The starting design is a 120-residue nanobody that sits against a largely helical face of its target, a bacterial protein annotated as containing a translation elongation factor SelB winged helix type 3 domain. All structures and binding effects described here come from computation, not measurement.

Target: MRIDEVLQRIQGEYVEMPGLRLTAAQAQRLWGFERDVCNALLGALVDAKFLAQTRDGAFIRLDGARPTRSAVVKHGQNLAAA

Starting nanobody: EVQLLESGGGEVQPGGSLRLSCAASGFTDSSYIMSWYRQAPGKQREWVSVIFGSGRTFYAESVKGRFTISRDNAKNTLYLQMSSLRAEDTAVYYCAKIGLGGGWPYRQYWGQGTLVTVKP

Numbering is sequential along each chain, with no antibody scheme. Phe52 and Phe58 of CDR2 lie along the target helix spanning Asp36 to Ala48. CDR3 reaches the N-terminal helix, where its Tyr106 meets target Leu7, Gln8 and Gln11. Framework residues Tyr37 and Trp47 cover the target's N-terminus. Each design is compared with its parent, the best design so far.

## Design 1: positions 103 and 108

Gly103Gln+Gln108Arg scores far below the parent. Binder Gln108 rests on target Asp4, while Gly103 grazes target Arg66. Arginine might seem a natural partner for the aspartate, but the variant has no reliable pose from which to assign a cause.

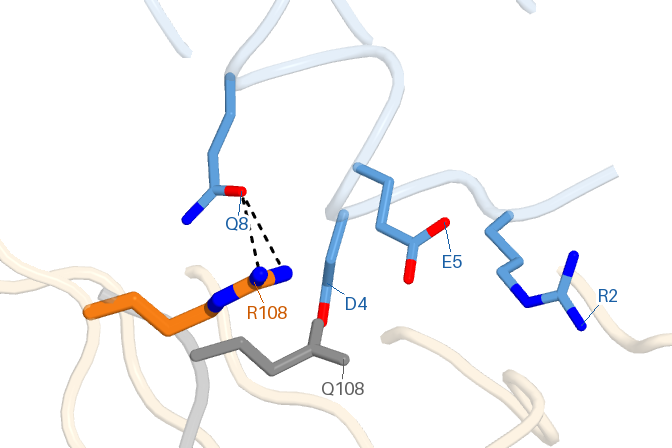
Gln108Arg near target Asp4 and Gln8, with the old side chain gray, the new one orange and target residues blue. Here and below, any dashes link polar atoms that lie close in one sampled model; the discussion ignores those that don't recur across predictions.

## Design 2: position 105

Pro105Ile brings a predicted gain and becomes the parent. The proline makes no lasting contact, whereas isoleucine, in a shifted pose, lies against target Leu7, Gln8 and Gln11 and hydrogen-bonds to Gln11 through its backbone. Replacing proline frees a backbone amide and relaxes the loop, which probably outweighs a few hydrophobic contacts lost elsewhere.

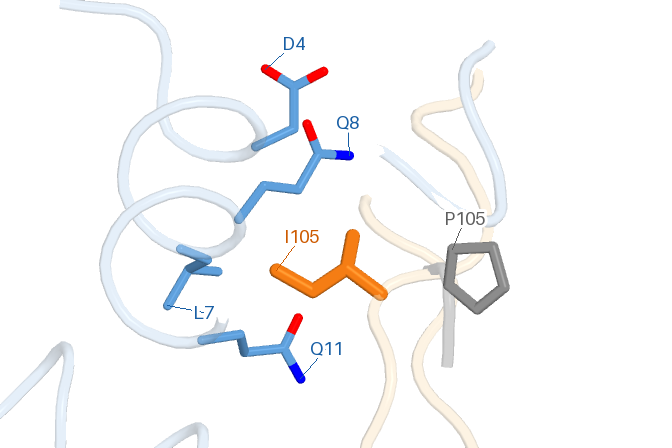
Pro105Ile beside target Leu7, Gln8 and Gln11, with the old binder laid onto the new pose.

## Design 3: positions 56 and 98

Predicted affinity rises with Arg56Ser+Ile98Thr, and both mutations are carried forward. Binder position 56 stays peripheral. Thr98 keeps the contacts with target Ile3 and Asp4, and its hydroxyl may suit the acidic neighbour better. The pose also shifts, giving binder Trp104 a backbone hydrogen bond to target Gln11. Neither mutation can be credited alone.

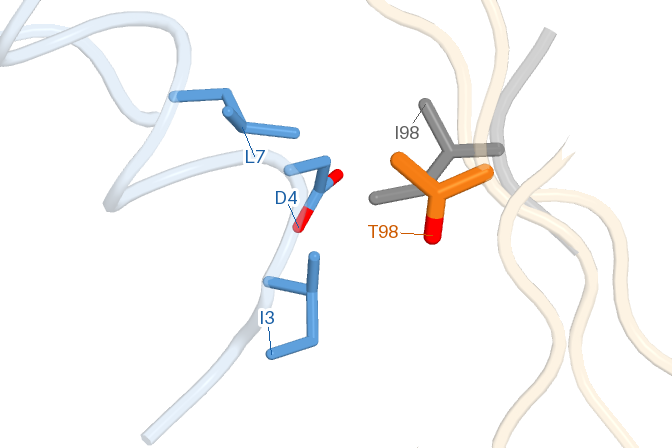
Ile98Thr near target Ile3, Asp4 and Leu7, with the old binder laid onto the new pose.

## Design 4: positions 52 and 106

Phe52Tyr+Tyr106Leu gives a large predicted loss. In the parent, Phe52 covers target Ala40, Leu41 and Ala44, and Tyr106 spans target Leu7, Gln8, Gln11 and Leu45. A hydroxyl on the nonpolar patch or the missing ring could be responsible, but the variant cannot be placed with confidence.

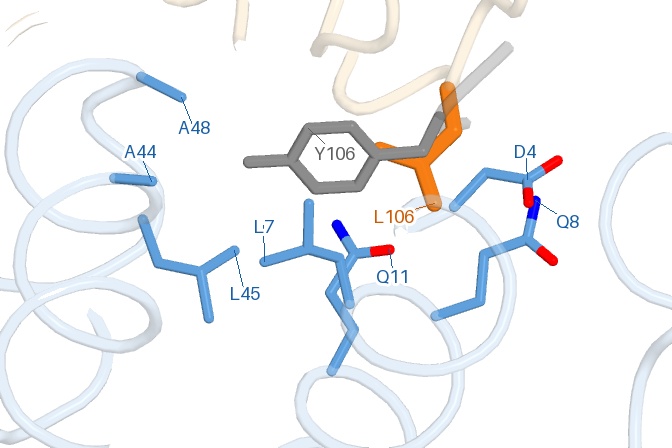
Tyr106Leu laid onto the parent's pose, near target Leu7, Gln8, Gln11 and Leu45.

## Design 5: positions 58 and 106

With Phe58Tyr+Tyr106His, predicted affinity falls steeply. Binder Tyr58 retains the ring's contacts and adds a hydrogen bond to the backbone of target Asp36. His106, however, loses steady contact as the pose moves. The new bond apparently cannot offset what is lost.

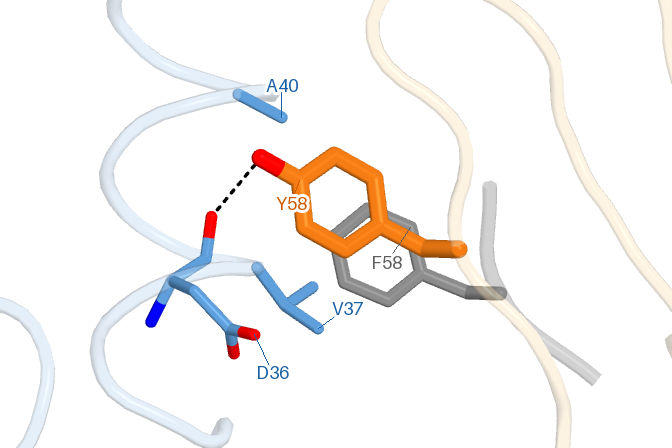
Phe58Tyr beside target Asp36, Val37 and Ala40.

## Design 6: positions 33 and 105

Ile33Val+Ile105Met scores level with the parent, which is kept. The shorter valine loosens contact with target Ile3. Binder Ile105 is only marginally engaged in this parent, and methionine reaches target Ala71. These small effects may cancel.

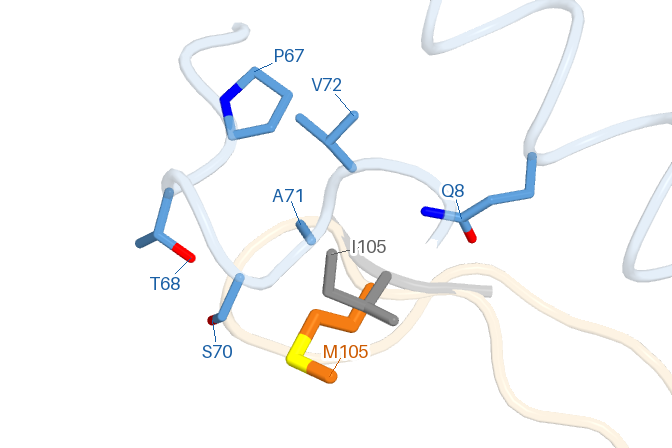
Ile105Met near target Gln8 and Ala71.

## Design 7: position 107

Arg107Gly causes a large predicted loss and leaves no dependable pose. The arginine has no stable target contact, so contacts do not explain the result. Glycine may make CDR3 too flexible in this particular parent.

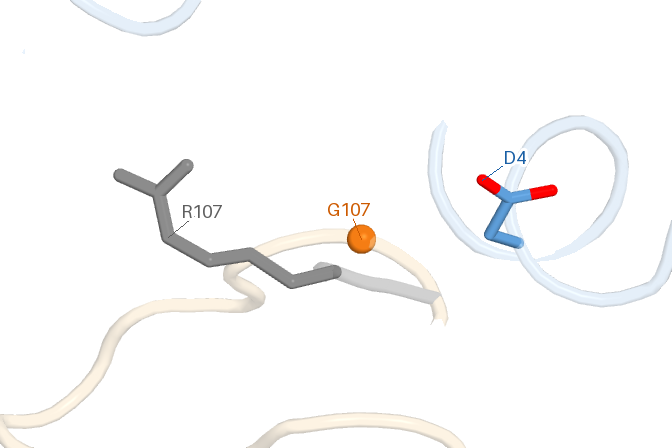
Arg107Gly laid onto the parent's pose, near target Asp4.

## Design 8: positions 104 and 106

Trp104Gly+Tyr106Arg leaves predicted affinity about unchanged, and the parent stays. The tryptophan's packing around target Lys49 and Phe50 disappears, and Arg106 finds no steady partner. In a shifted pose, however, binder Gly103 bonds backbone to backbone with target Ala48, and binder Leu100 meets target Ala44. This rearrangement may compensate for the missing rings.

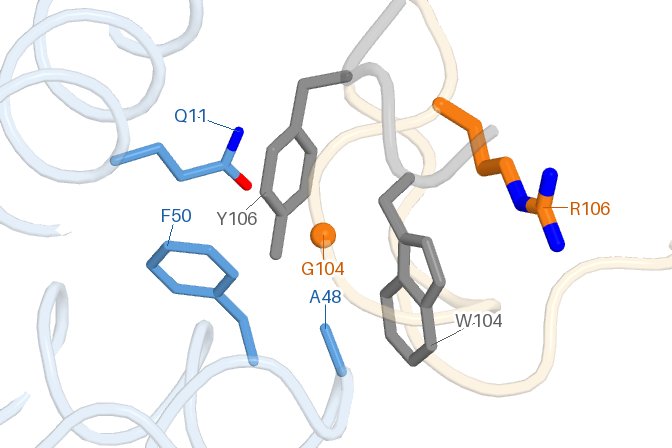
Trp104Gly+Tyr106Arg near target Gln11, Ala48 and Phe50, with the old binder laid onto the new pose.

## Design 9: position 52

Phe52Arg scores far below the parent. Arginine forms a salt bridge with target Asp47 and a hydrogen bond to the backbone of target Gly43, but abandons the target's Ala40, Leu41 and Ala44. This single mutation suggests that covering the nonpolar patch is worth more than polar bonds, for which water competes.

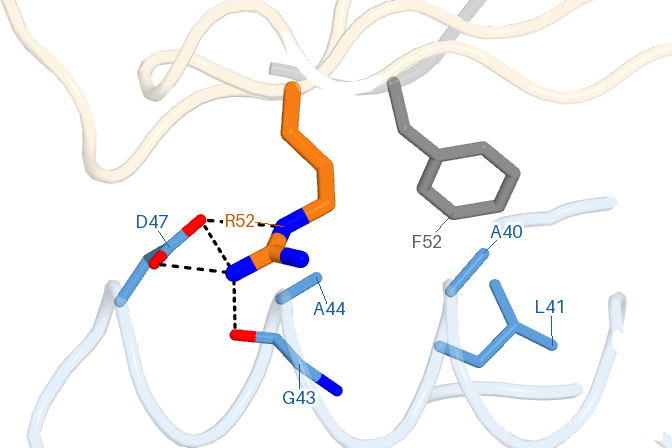
Phe52Arg among target Ala40, Leu41, Gly43, Ala44 and Asp47.

## Design 10: positions 104 and 106

Trp104Gly+Tyr106Gln yields neither a predicted gain nor a loss and is not kept. Binder Gln106 is disengaged, but the pose shifts and Gly104 bonds to the backbone of target Ala48. As in design 8, glycine seems to let the loop trade side-chain packing for backbone pairing.

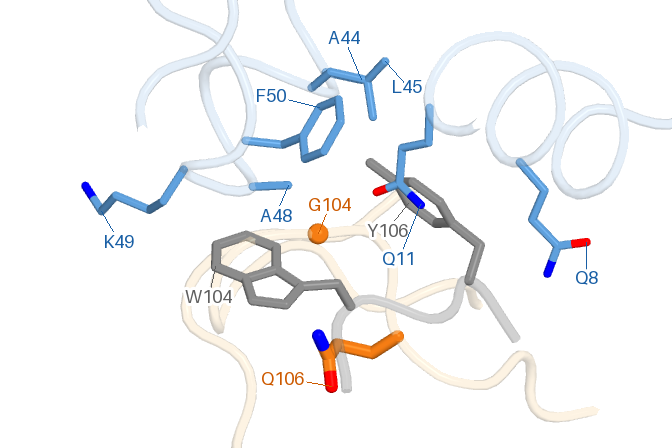
Trp104Gly+Tyr106Gln near target Gln11, Ala48 and Phe50.

## Design 11: positions 58 and 100

Predicted affinity holds steady with Phe58Trp+Leu100Phe, so the parent remains. The larger Trp58 keeps target Val37 but exchanges target Asp36 and Ala40 for Met1, Ile3 and Phe33. Phe100 touches target Ala48 as leucine does. The added bulk appears mainly to redistribute contacts.

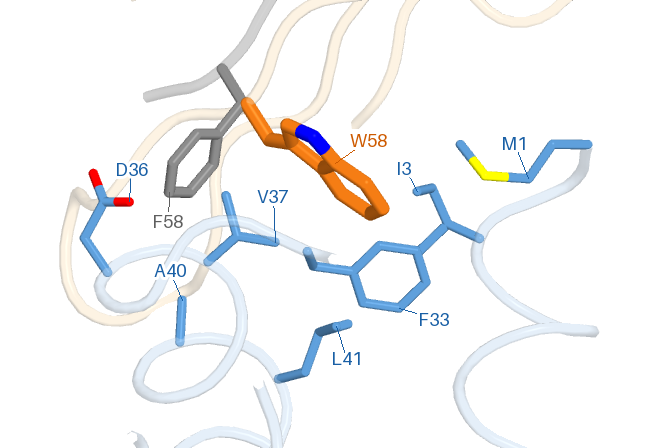
Phe58Trp near target Met1, Ile3, Phe33 and Val37.

## Design 12: positions 98 and 103

A large predicted loss follows Thr98Ser+Gly103Asp, with no trustworthy pose. Serine removes a methyl group beside target Ile3 and Asp4. Aspartate adds charge and restricts a backbone that, as glycine, bonds to the backbone of target Thr68. Either change could be costly.

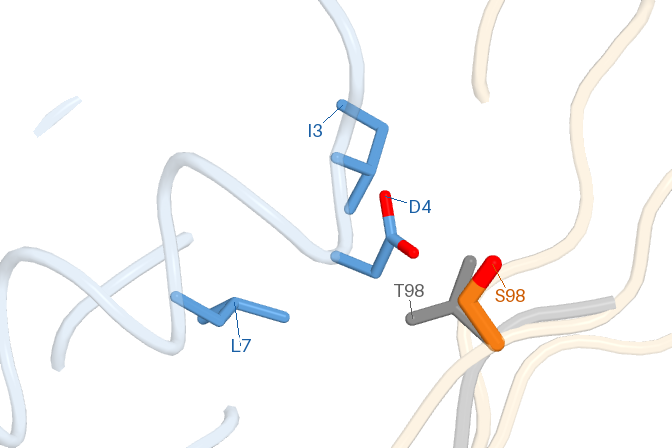
Thr98Ser laid onto the parent's pose, near target Ile3, Asp4 and Leu7.

## Design 13: positions 58 and 108

Phe58Leu+Gln108Asn scores on a par with the parent and is set aside. Leucine still covers target Val37 and Ala40 but no longer Asp36. In the shifted pose, Asn108 hydrogen-bonds to target Asp4. Both smaller residues seem to preserve the essential chemistry.

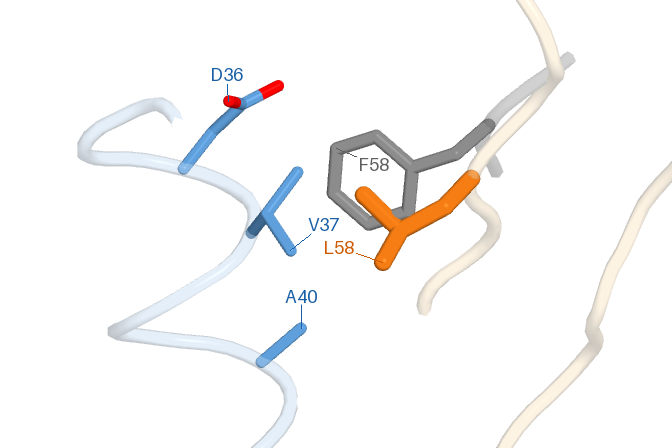
Phe58Leu beside target Asp36, Val37 and Ala40.

## Design 14: positions 31 and 58

Predicted affinity falls with Ser31Thr+Phe58Val. Where serine only skims target Asp47, Thr31 contacts target Ala48. Val58, though, holds only target Val37, losing Asp36 and Ala40. Valine is plausibly too short for this surface, although its effect is not isolated.

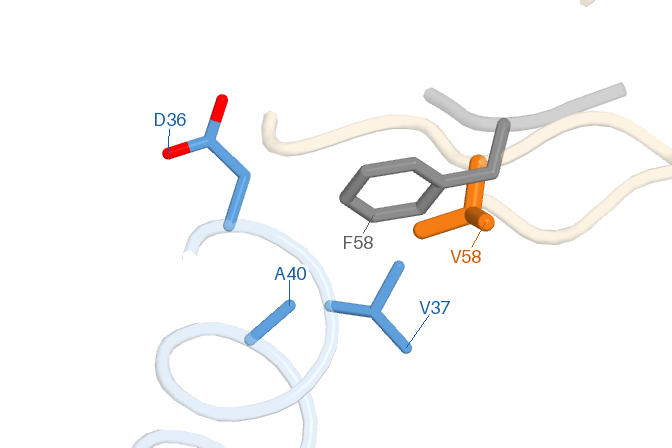
Phe58Val beside target Asp36, Val37 and Ala40.

## Design 15: positions 32 and 56

Tyr32His+Ser56Arg scores above the parent and replaces it. Neither residue at binder position 32 makes steady contact, and the restored Arg56 only brushes target Asp36, Asn39 and Ala40. The benefit may be indirect, since binder Trp104 now lies against target Ala48 and hydrogen-bonds to its backbone. The result also cautions against crediting serine in design 3.

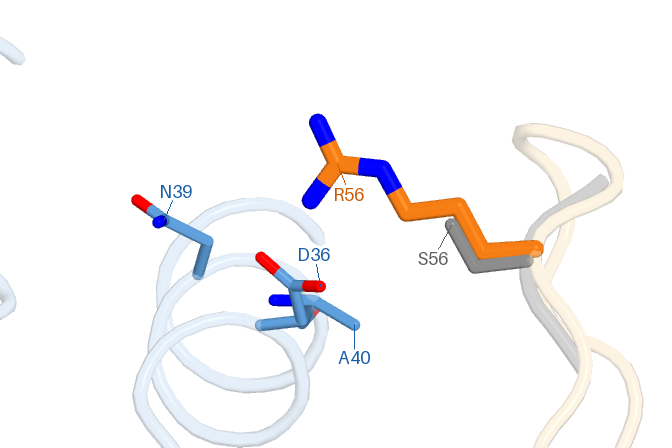
Ser56Arg near target Asp36, Asn39 and Ala40.

## Design 16: positions 52 and 58

Phe52Met+Phe58Tyr produces a large predicted loss against the new parent. Met52 gives up target Leu41, and Tyr58 gives up target Val37. Both still touch the helix, but missing these larger hydrophobic side chains is a likely cost.

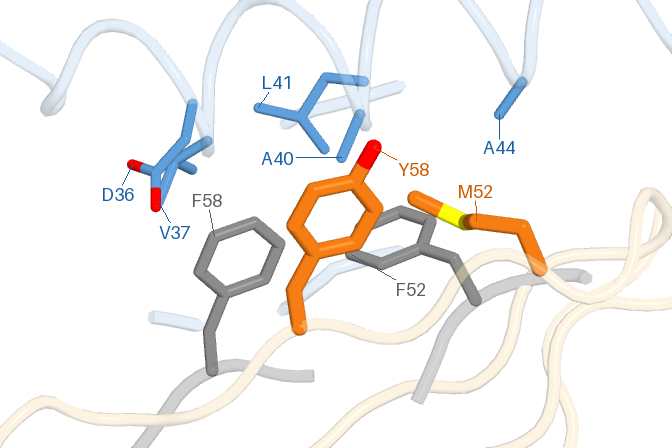
Phe52Met+Phe58Tyr along target Val37, Ala40, Leu41 and Ala44.

## Design 17: position 107

Arg107Gly scores about the same as this parent and is not kept. Arginine and glycine both make only glancing contact with target Asp4, and the shifted loop forms alternative contacts with target Gln11. The contrast with design 7 suggests that this mutation's effect depends on the surrounding sequence.

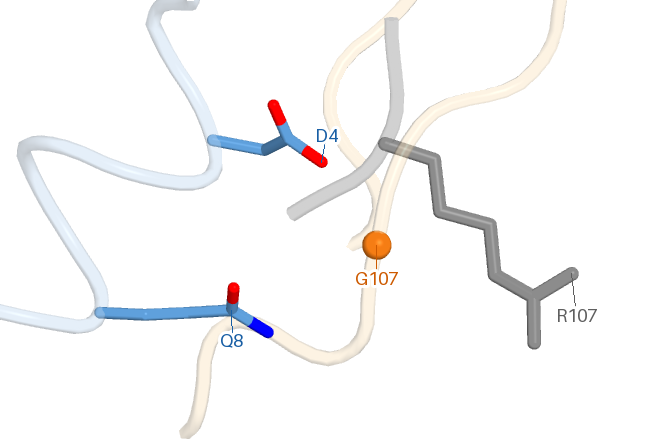
Arg107Gly near target Asp4 and Gln8.

## Design 18: positions 106 and 108

With Tyr106Leu+Gln108Lys, predicted affinity falls sharply and no reliable pose emerges. The parent's Tyr106 bridges two helices through target Leu7 and Leu45, while its Gln108 rests on target Asp4. Any attraction between lysine and that aspartate appears insufficient, though the two mutations cannot be separated.

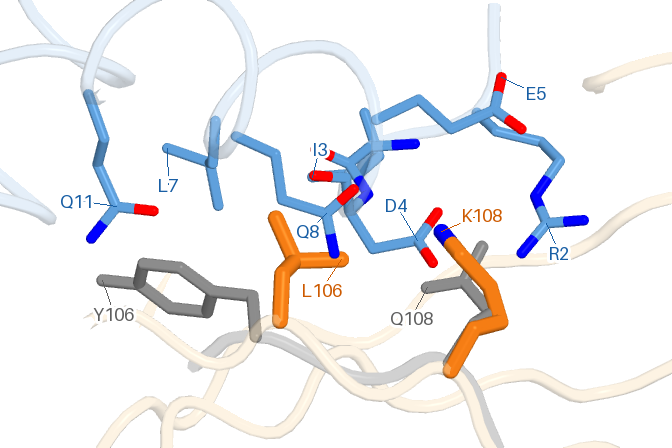
Tyr106Leu+Gln108Lys laid onto the parent's pose, near target Asp4, Leu7, Gln8 and Gln11.

## What the predictions favor

Design 15 is the best overall and scores far above the start. It carries Tyr32His+Ile98Thr+Pro105Ile, with position 56 back at arginine.

Final nanobody: EVQLLESGGGEVQPGGSLRLSCAASGFTDSSHIMSWYRQAPGKQREWVSVIFGSGRTFYAESVKGRFTISRDNAKNTLYLQMSSLRAEDTAVYYCAKTGLGGGWIYRQYWGQGTLVTVKP

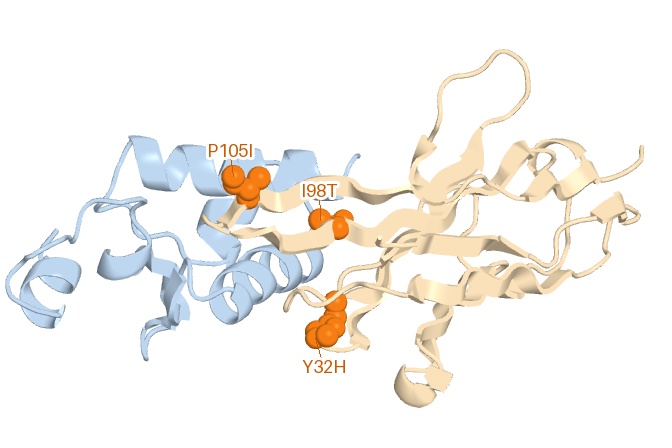
The final complex, with the target pale blue, the binder pale orange and the side chains that differ from the start as orange spheres.

The predictions favor hydrophobic cover for the target helix bearing Val37, Ala40, Leu41 and Ala44. Phenylalanine is the preferred residue tried at binder position 52, where arginine is costly despite its salt bridge. Position 58 accepts phenylalanine, tryptophan or leucine, whereas the paired mutations containing valine or tyrosine there score lower. Binder Tyr37, Trp47 and Val50 hold the target's N-terminus, but no alternatives are tested.

In CDR3, the favored combination has isoleucine rather than proline at 105, with threonine at 98 and a neutral amide at 108 beside target Asp4. Binder Trp104 and Tyr106 supply broad aromatic packing, and replacing Tyr106 is tolerated only alongside glycine at 104. Designs that replace binder Gly103 or put a positive charge at 108 score far lower, though always with a second mutation. Above all, the predictions argue against giving up nonpolar packing at position 52 to gain a polar bond.